Changing a minibinder against a MarR family regulator

The target is a MarR family winged helix-turn-helix transcriptional regulator from Bacillota, or possibly one domain of it. All structures and effects described here come from computation, not from experiment.

Target sequence: MANIIPSGQLIKLLHDRLEKQANNTLRGKDLTMMQISVLMELQKAEQKQRSMKELERKFCVAQSTVAGIISRLEQKGFVEAFGDASDKRIKLVHITPDGEACCREAAGYMAEAEQMLLHGFSEDEKTIFNQLLARAAKNMK

Starting design: SETYGGITREELESVIAYMVRTFELIFADNPKAIKDLEKLLKNADPNDPGFIYIDLYELMEKYLEAQ

The two are predicted to dock like this:
């Protein structure tokens, strides 16, 4: 067989395997991808906090969905929710130090996945691989 | 903790270095992207590589989405 496997099939396989690995890691930590995404948004935010409305807009989800996520994160000690001092109708969410540690750990698992993906690649191969993937992604806009 | 998920600090820093190099090569013709990367790195806390990784990941996502 002189033909090679089409690049699209290989990309789908990689996506499926990376997604499976991420889901297995999060399941072992009793976390969801959305919970991690909310923590990372709070971590980068000014004063390490956002309003519920800002989170709704950022993630394009209903207020009840954000409230459920925040409740679970608060139960884990990763965030604190409170009313704004100047307008108590505004609910604010602040990431705790434990929540920040959770983000650092998640960053480590993401970086580990990158190392596994590139295992055995030379430095030049890693660079060109990422460049070619980025170019292909741009072609599919 | 001193661990970063399943890898060492040195391994995480190696991934960060590759992300920076990759970003520079992909967005070489985008002065705004390069300026934003330089600002990120100038303001980065070298003792907090987990958040450097997160910031780079999000910056890469921003500019990949925009192209």
């Amino acid at each position: 067989m002189a033909n090679i496997i089409p690049s699209g099939q290989l990309i789908k396989l990689l996506h499926d395997r990376l997604e499976k690995q991420a889901n297995n890691t999060l399941r072992g930590k009793d976390l969801t991808m959305m919970q991690i995404s909310v923590l990372m948004e709070l971590q980068k935010a000014e004063q390490k906090q956002r309003s519920m409305k800002e989170l709704e807009r950022k993630f394009c989800v209903a207020q009840s969905t954000v409230a459920g996520i925040i409740s679970r994160l608060e139960q884990k000690g990763f965030v604190e929710a409170f009313g704004d001092a100047s307008d108590k109708r505004i609910k604010l969410v602040h990431i705790t130090p434990d929540g920040e540690a959770c983000c650092r750990e998640a960053a480590g698992y993401m970086a580990e996945a990158e190392q596994m993906l590139l295992h055995g690649f030379s430095e030049d191969e890693k660079t060109i691989f990422n460049q070619l993937l980025a170019r292909a992604a741009k072609n599919m806009k | 903790s001193e661990t970063y998920g399943g890898i060492t600090r040195e391994e995480l820093e190696s991934v960060i270095a590759y992300m920076v190099r990759t970003f520079e090569l992909i967005f070489a013709d985008n002065p705004k992207a390069i300026k934003d990367l330089e600002k990120l790195l100038k303001n980065a806390d070298p003792n907090d590589p987990g958040f450097i990784y997160i910031d780079l990941y999000e910056l890469m996502e921003k500019y990949l989405e925009a192209q």

The 67-residue binder rests mainly on target helices. From its first helix, V15, Y18, T22 and I26 lie along the target's A111, Q115, K126, N130 and A134. From its third, F51, Y53, I54 and Y57 cover a patch that includes the target's M40, C103, A107 and M110. Binder D48 and E58 form salt bridges with target R104 and K44 respectively, and the binder's tail reaches target K138 and K141. This is the first working design, and each variant is compared with the working design it comes from.

Variant 1 is I7L+R21E. Binder I7, in the opening loop, rests on target G108, A111 and E112, while R21, in the first helix, grazes target E123 and T127. Predicted affinity falls. L7 trades target G108 for Q115, and E21 holds no lasting contact. Altered branching or an acid near target E123 could be responsible.

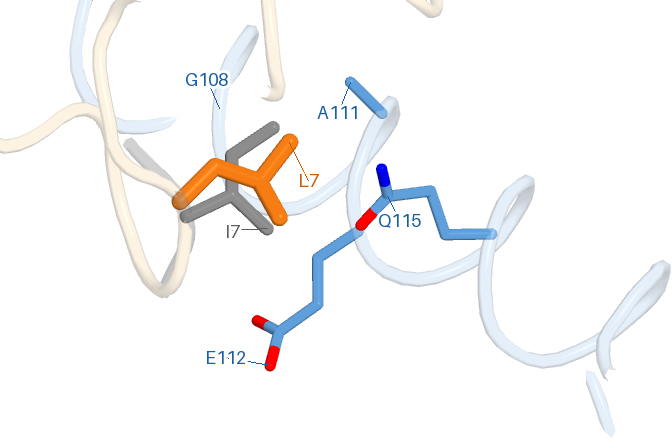
I7L is shown with the old side chain gray, the new one orange, and target G108, A111, E112 and Q115 blue. The close-ups each come from a single predicted structure, whose polar contacts are dashed; the text goes by what most predictions agree on, which may be fewer bonds.

Variant 2, D48E, lengthens the binder loop residue that forms a salt bridge with target R104. Predicted affinity rises, and this becomes the working design. The bridge persists, although binder F51 loses contact with target C103. The extra methylene may let the charges meet more comfortably.

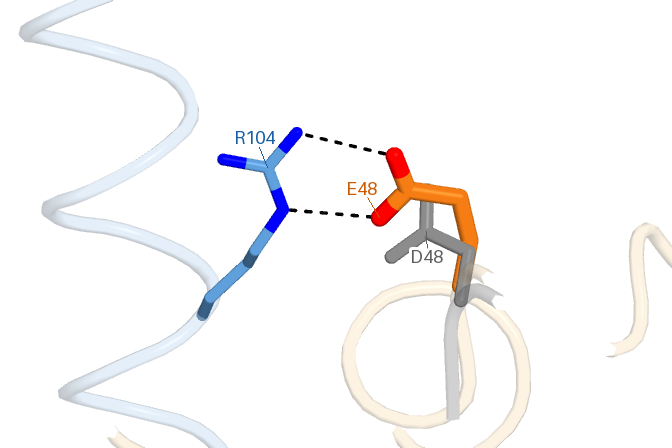
D48E is shown beside target R104.

Variant 3 is G5D+E65T. Binder G5, in the opening loop, skims target E105, G108 and Y109, and E65, in the third helix, now only brushes target K141. Predicted affinity falls sharply. D5 gains a salt bridge to target K29 and binder L64 meets target A134, but T65 has no stable partner and binder Q67 leaves target K138. Lost loop flexibility or a disturbed tail may outweigh the gains.

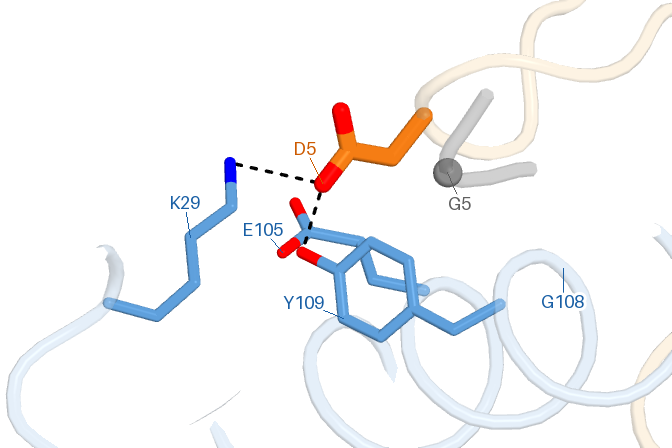
G5D is shown with target K29, E105, G108 and Y109.

Variant 4, E11Y+L25N, alters the binder's first helix, where E11 lightly touches target Q115 and L25 grazes target T127 and Q131. The result is a fall in predicted affinity. Y11 settles against Q115, N25 stays marginal, and the third helix gains contacts. However, binder I7 loses target A111 and binder V15 loses Q115, so the tyrosine may displace useful packing.

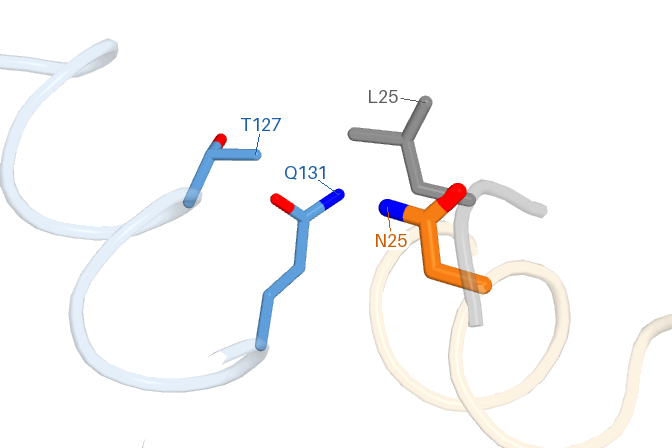
L25N is shown with target T127 and Q131.

Variant 5, G5Y, puts a ring on the binder loop position that skims target E105, G108 and Y109. Predicted affinity falls, even though Y5 lies against E105. With no other change present, this suggests that the loop benefits from glycine's small size or backbone freedom.

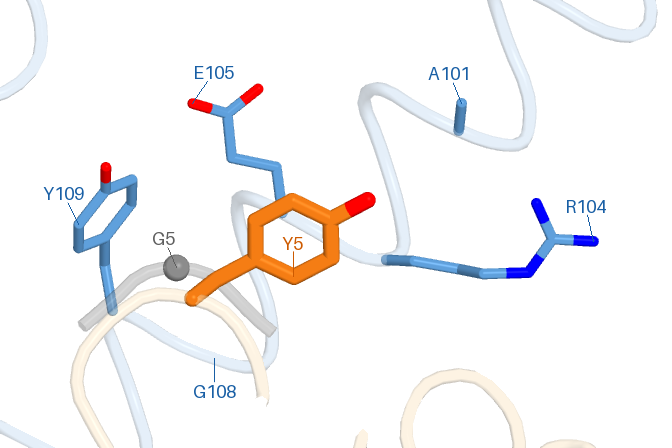
G5Y is shown among target A101, R104, E105, G108 and Y109.

Variant 6 is L12T+F51K. Binder L12, in the first helix, just reaches target A111, while F51, in the third, lies against target Q43, E100 and R104. Predicted affinity falls steeply, and the complex cannot be modelled reliably enough to read new contacts. Replacing two hydrophobic side chains with polar ones could harm the interface, the binder's fold or both.

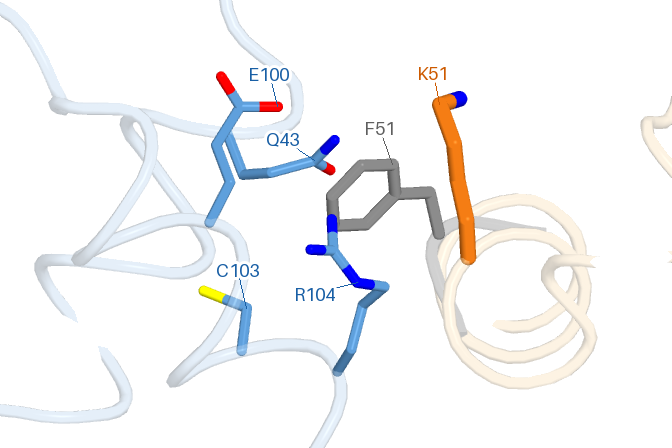
F51K is shown with target Q43, E100, C103 and R104.

Variant 7, L25H, replaces the binder leucine that grazes target T127 and Q131. Predicted affinity is about level, so the working design stays. H25 sits more fully against both residues, a reminder that added contact need not bring a benefit.

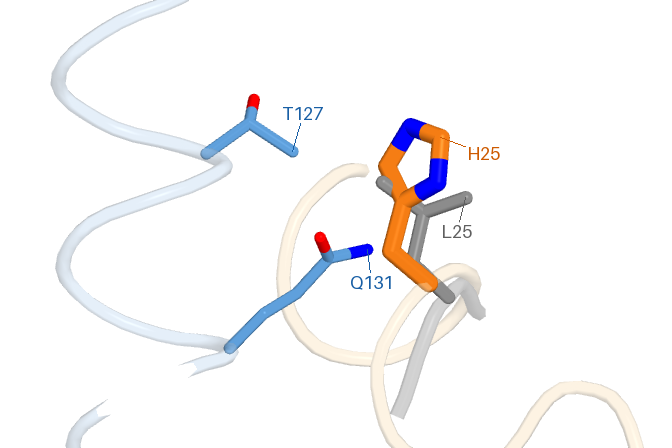
L25H is shown beside target T127 and Q131.

Variant 8 is Y18Q+G50A. Binder Y18 lies against target E114, L118 and K126, with hydrogen bonds to target N130 and the K126 backbone. Binder G50, in the third helix, brushes target A107. Predicted affinity rises, and both changes enter the working design. Q18 keeps only the packing against K126, while A50 meets target R104. Alanine may steady the helix and add useful surface, but neither change can be credited alone.

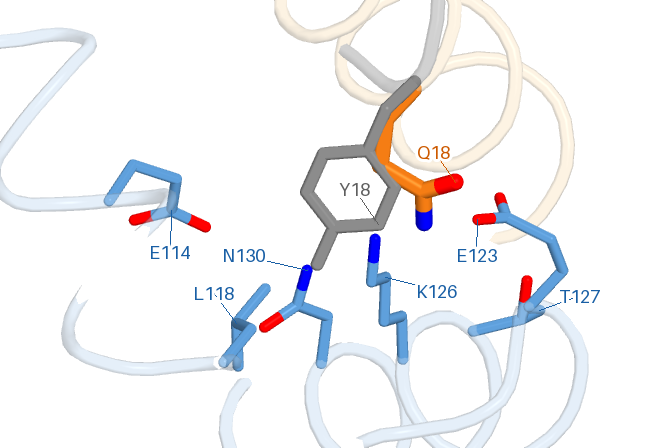
Y18Q is shown with target E114, L118, E123, K126, T127 and N130.

Variant 9 is R21V+Q67R. Binder R21 now forms a salt bridge with target E123, and the terminal Q67 rests on target K138 while its backbone hydrogen bonds to target K141. Here predicted affinity falls. V21 merely grazes target T127, and R67 hardly reaches K141. New hydrogen bonds from binder Q18 and the A66 backbone apparently do not make up for the losses.

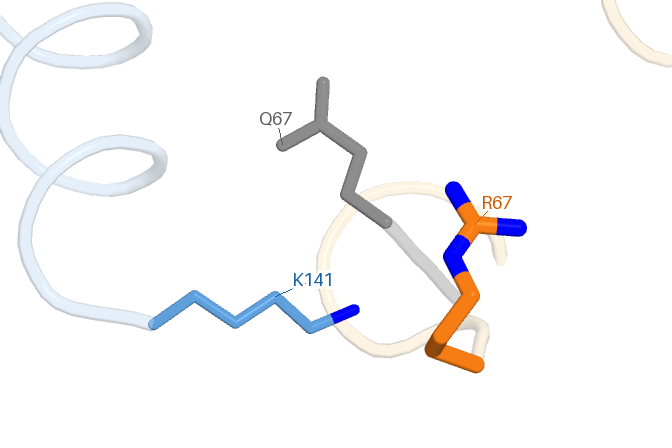
Q67R is shown near target K141, with the old binder overlaid on the new pose.

Variant 10, E61Q, removes a charge from a position in the binder's third helix that has no lasting target contact. Predicted affinity is essentially unchanged, and the change is not kept. Q61 also finds no partner, which probably explains the indifference.

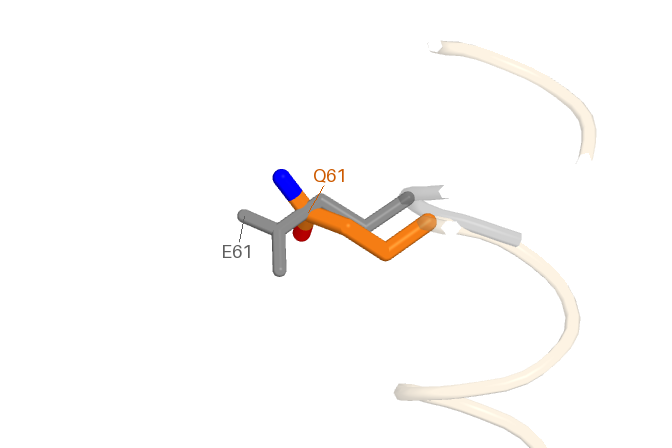
E61Q is shown with no target residue near enough to draw.

Variant 11 is T22S+E48W. Binder T22, in the first helix, sits against target N130, and E48 pairs with target R104. A large fall in predicted affinity follows. S22 keeps its contact and adds a hydrogen bond to N130. W48 lies on R104 without a salt bridge, and binder Y4 loses its contact with that arginine. The missing charge pair is a likely cause, though the serine may contribute.

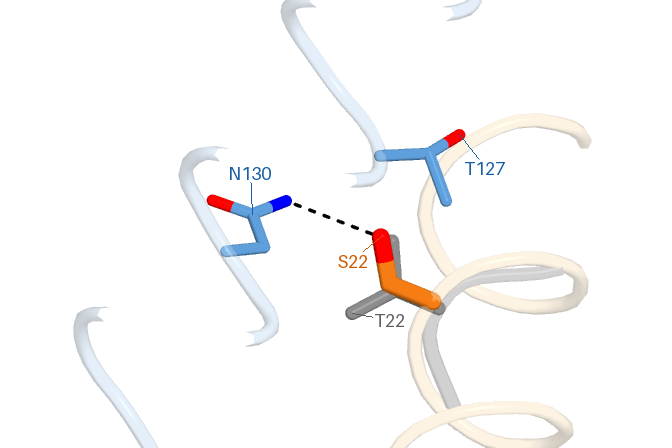
T22S is shown with target T127 and N130.

Variant 12 is Y4K+R21K. Binder Y4, in the opening loop, leans on target R104, and R21 bridges to target E123. Predicted affinity falls. K4 only brushes target G108, and K21 lies against target T127 instead of pairing with E123. Either loss could matter, and keeping a positive charge evidently does not guarantee keeping a salt bridge.

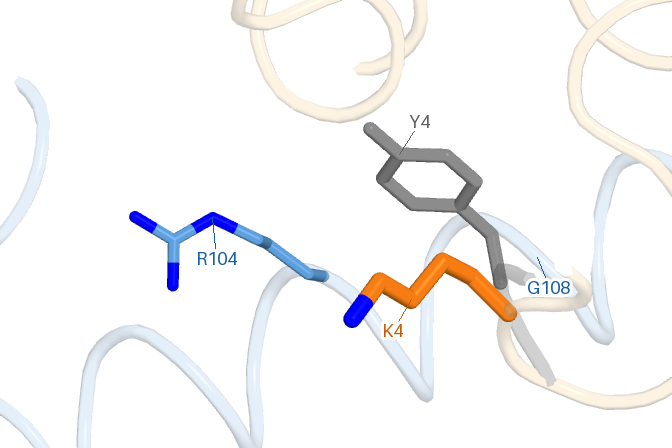
Y4K is shown with target R104 and G108.

Variant 13 is L25V+E58S. Binder L25 now rests on target Q131, while E58, in the third helix, lies along target K44 and forms a salt bridge with it. Predicted affinity rises, and the working design takes both changes. V25 contacts target T127 as well as Q131, and S58 hydrogen bonds to K44. The shorter side chains may fit more neatly, though their separate effects are unknown.

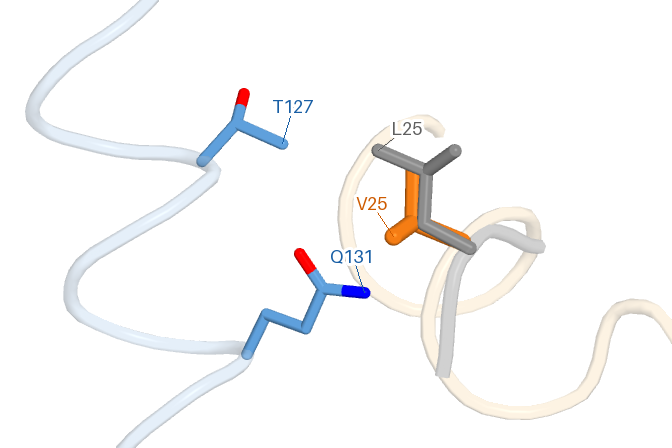
L25V is shown beside target T127 and Q131.

Variant 14 is G5A+F51M. Binder G5 still skims target E105, G108 and Y109, and F51 covers target Q43, E100 and R104. With this pair, predicted affinity falls. A5 presses on G108 and Y109, M51 gives up E100, and binder Y4, I7 and V15 all shed contacts. Even a methyl group may shift the loop, and methionine may fill the ring's space less well.

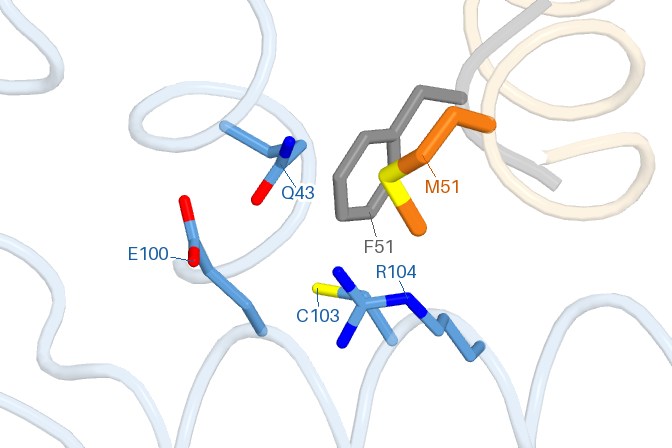
F51M is shown with target Q43, E100, C103 and R104.

Variant 15, G6W, replaces the binder's neighbouring loop glycine, which lightly touches target Y109 and E112. Predicted affinity falls. W6 lies against both, but binder Y4 comes away from target R104, suggesting that the loop rearranges at a cost to accommodate the bulk.

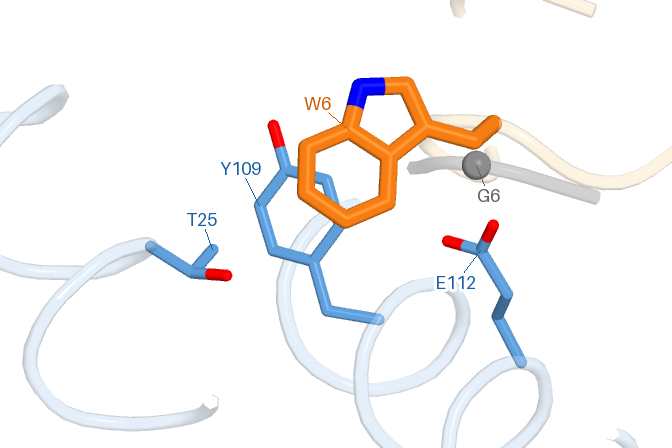
G6W is shown with target T25, Y109 and E112.

Variant 16, G5T+E48Q, changes the binder glycine beside target E105, G108 and Y109, and the glutamate paired with target R104. Predicted affinity falls by a wide margin. T5 meets Y109, but Q48 scarcely reaches R104, and binder Y4, V15 and S58 lose contacts. Both the neutralised charge and a crowded loop are plausible causes.

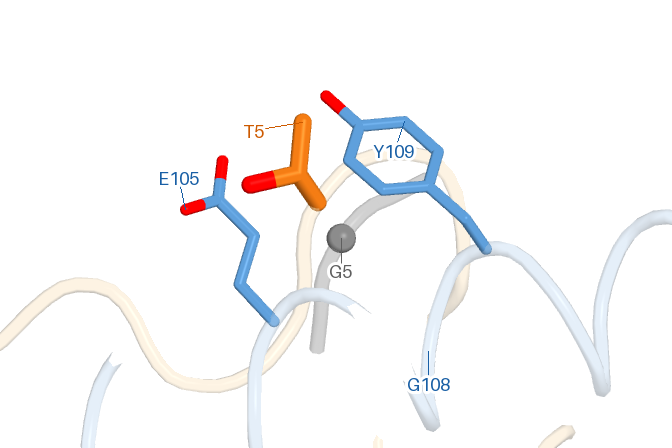
G5T is shown with target E105, G108 and Y109.

The best design is variant 13, which carries Y18Q+L25V+E58S together with D48E+G50A. Its predicted affinity is far above that of the starting design, and its interface is modelled with confidence.

Final design: SETYGGITREELESVIAQMVRTFEVIFADNPKAIKDLEKLLKNADPNEPAFIYIDLYSLMEKYLEAQ

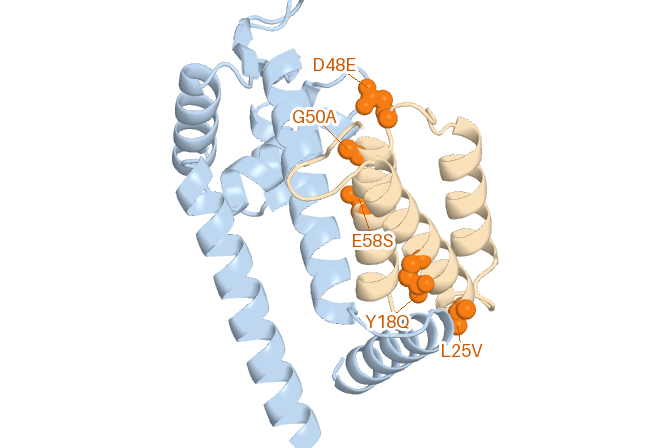
The final complex is shown with the target pale blue, the binder pale orange and the side chains that differ from the start as orange spheres.

For this target, the predictions favor a hydrophobic centre with polar partners around it. Binder I7, V15, F51, Y53, I54 and Y57 cover the surface around target M40, A107, M110 and A111, while binder T22 and I26 reach target N130 and A134. For most of these, the evidence is the modelled contacts alone. The clearest preference is for glutamate at binder position 48, facing target R104, which binder Y4, A50 and F51 also surround. Paired changes give more tentative support to binder Q18 with A50, a compact V25 with a hydrogen-bonding S58, and R21 opposite target E123.

The predictions also favor keeping glycine at binder positions 5 and 6 and preserving the tail's hold on target K138 and K141. They argue against removing the acid at 48 or the aromatic ring at 51, and against adding bulk that wins a local contact while displacing established ones.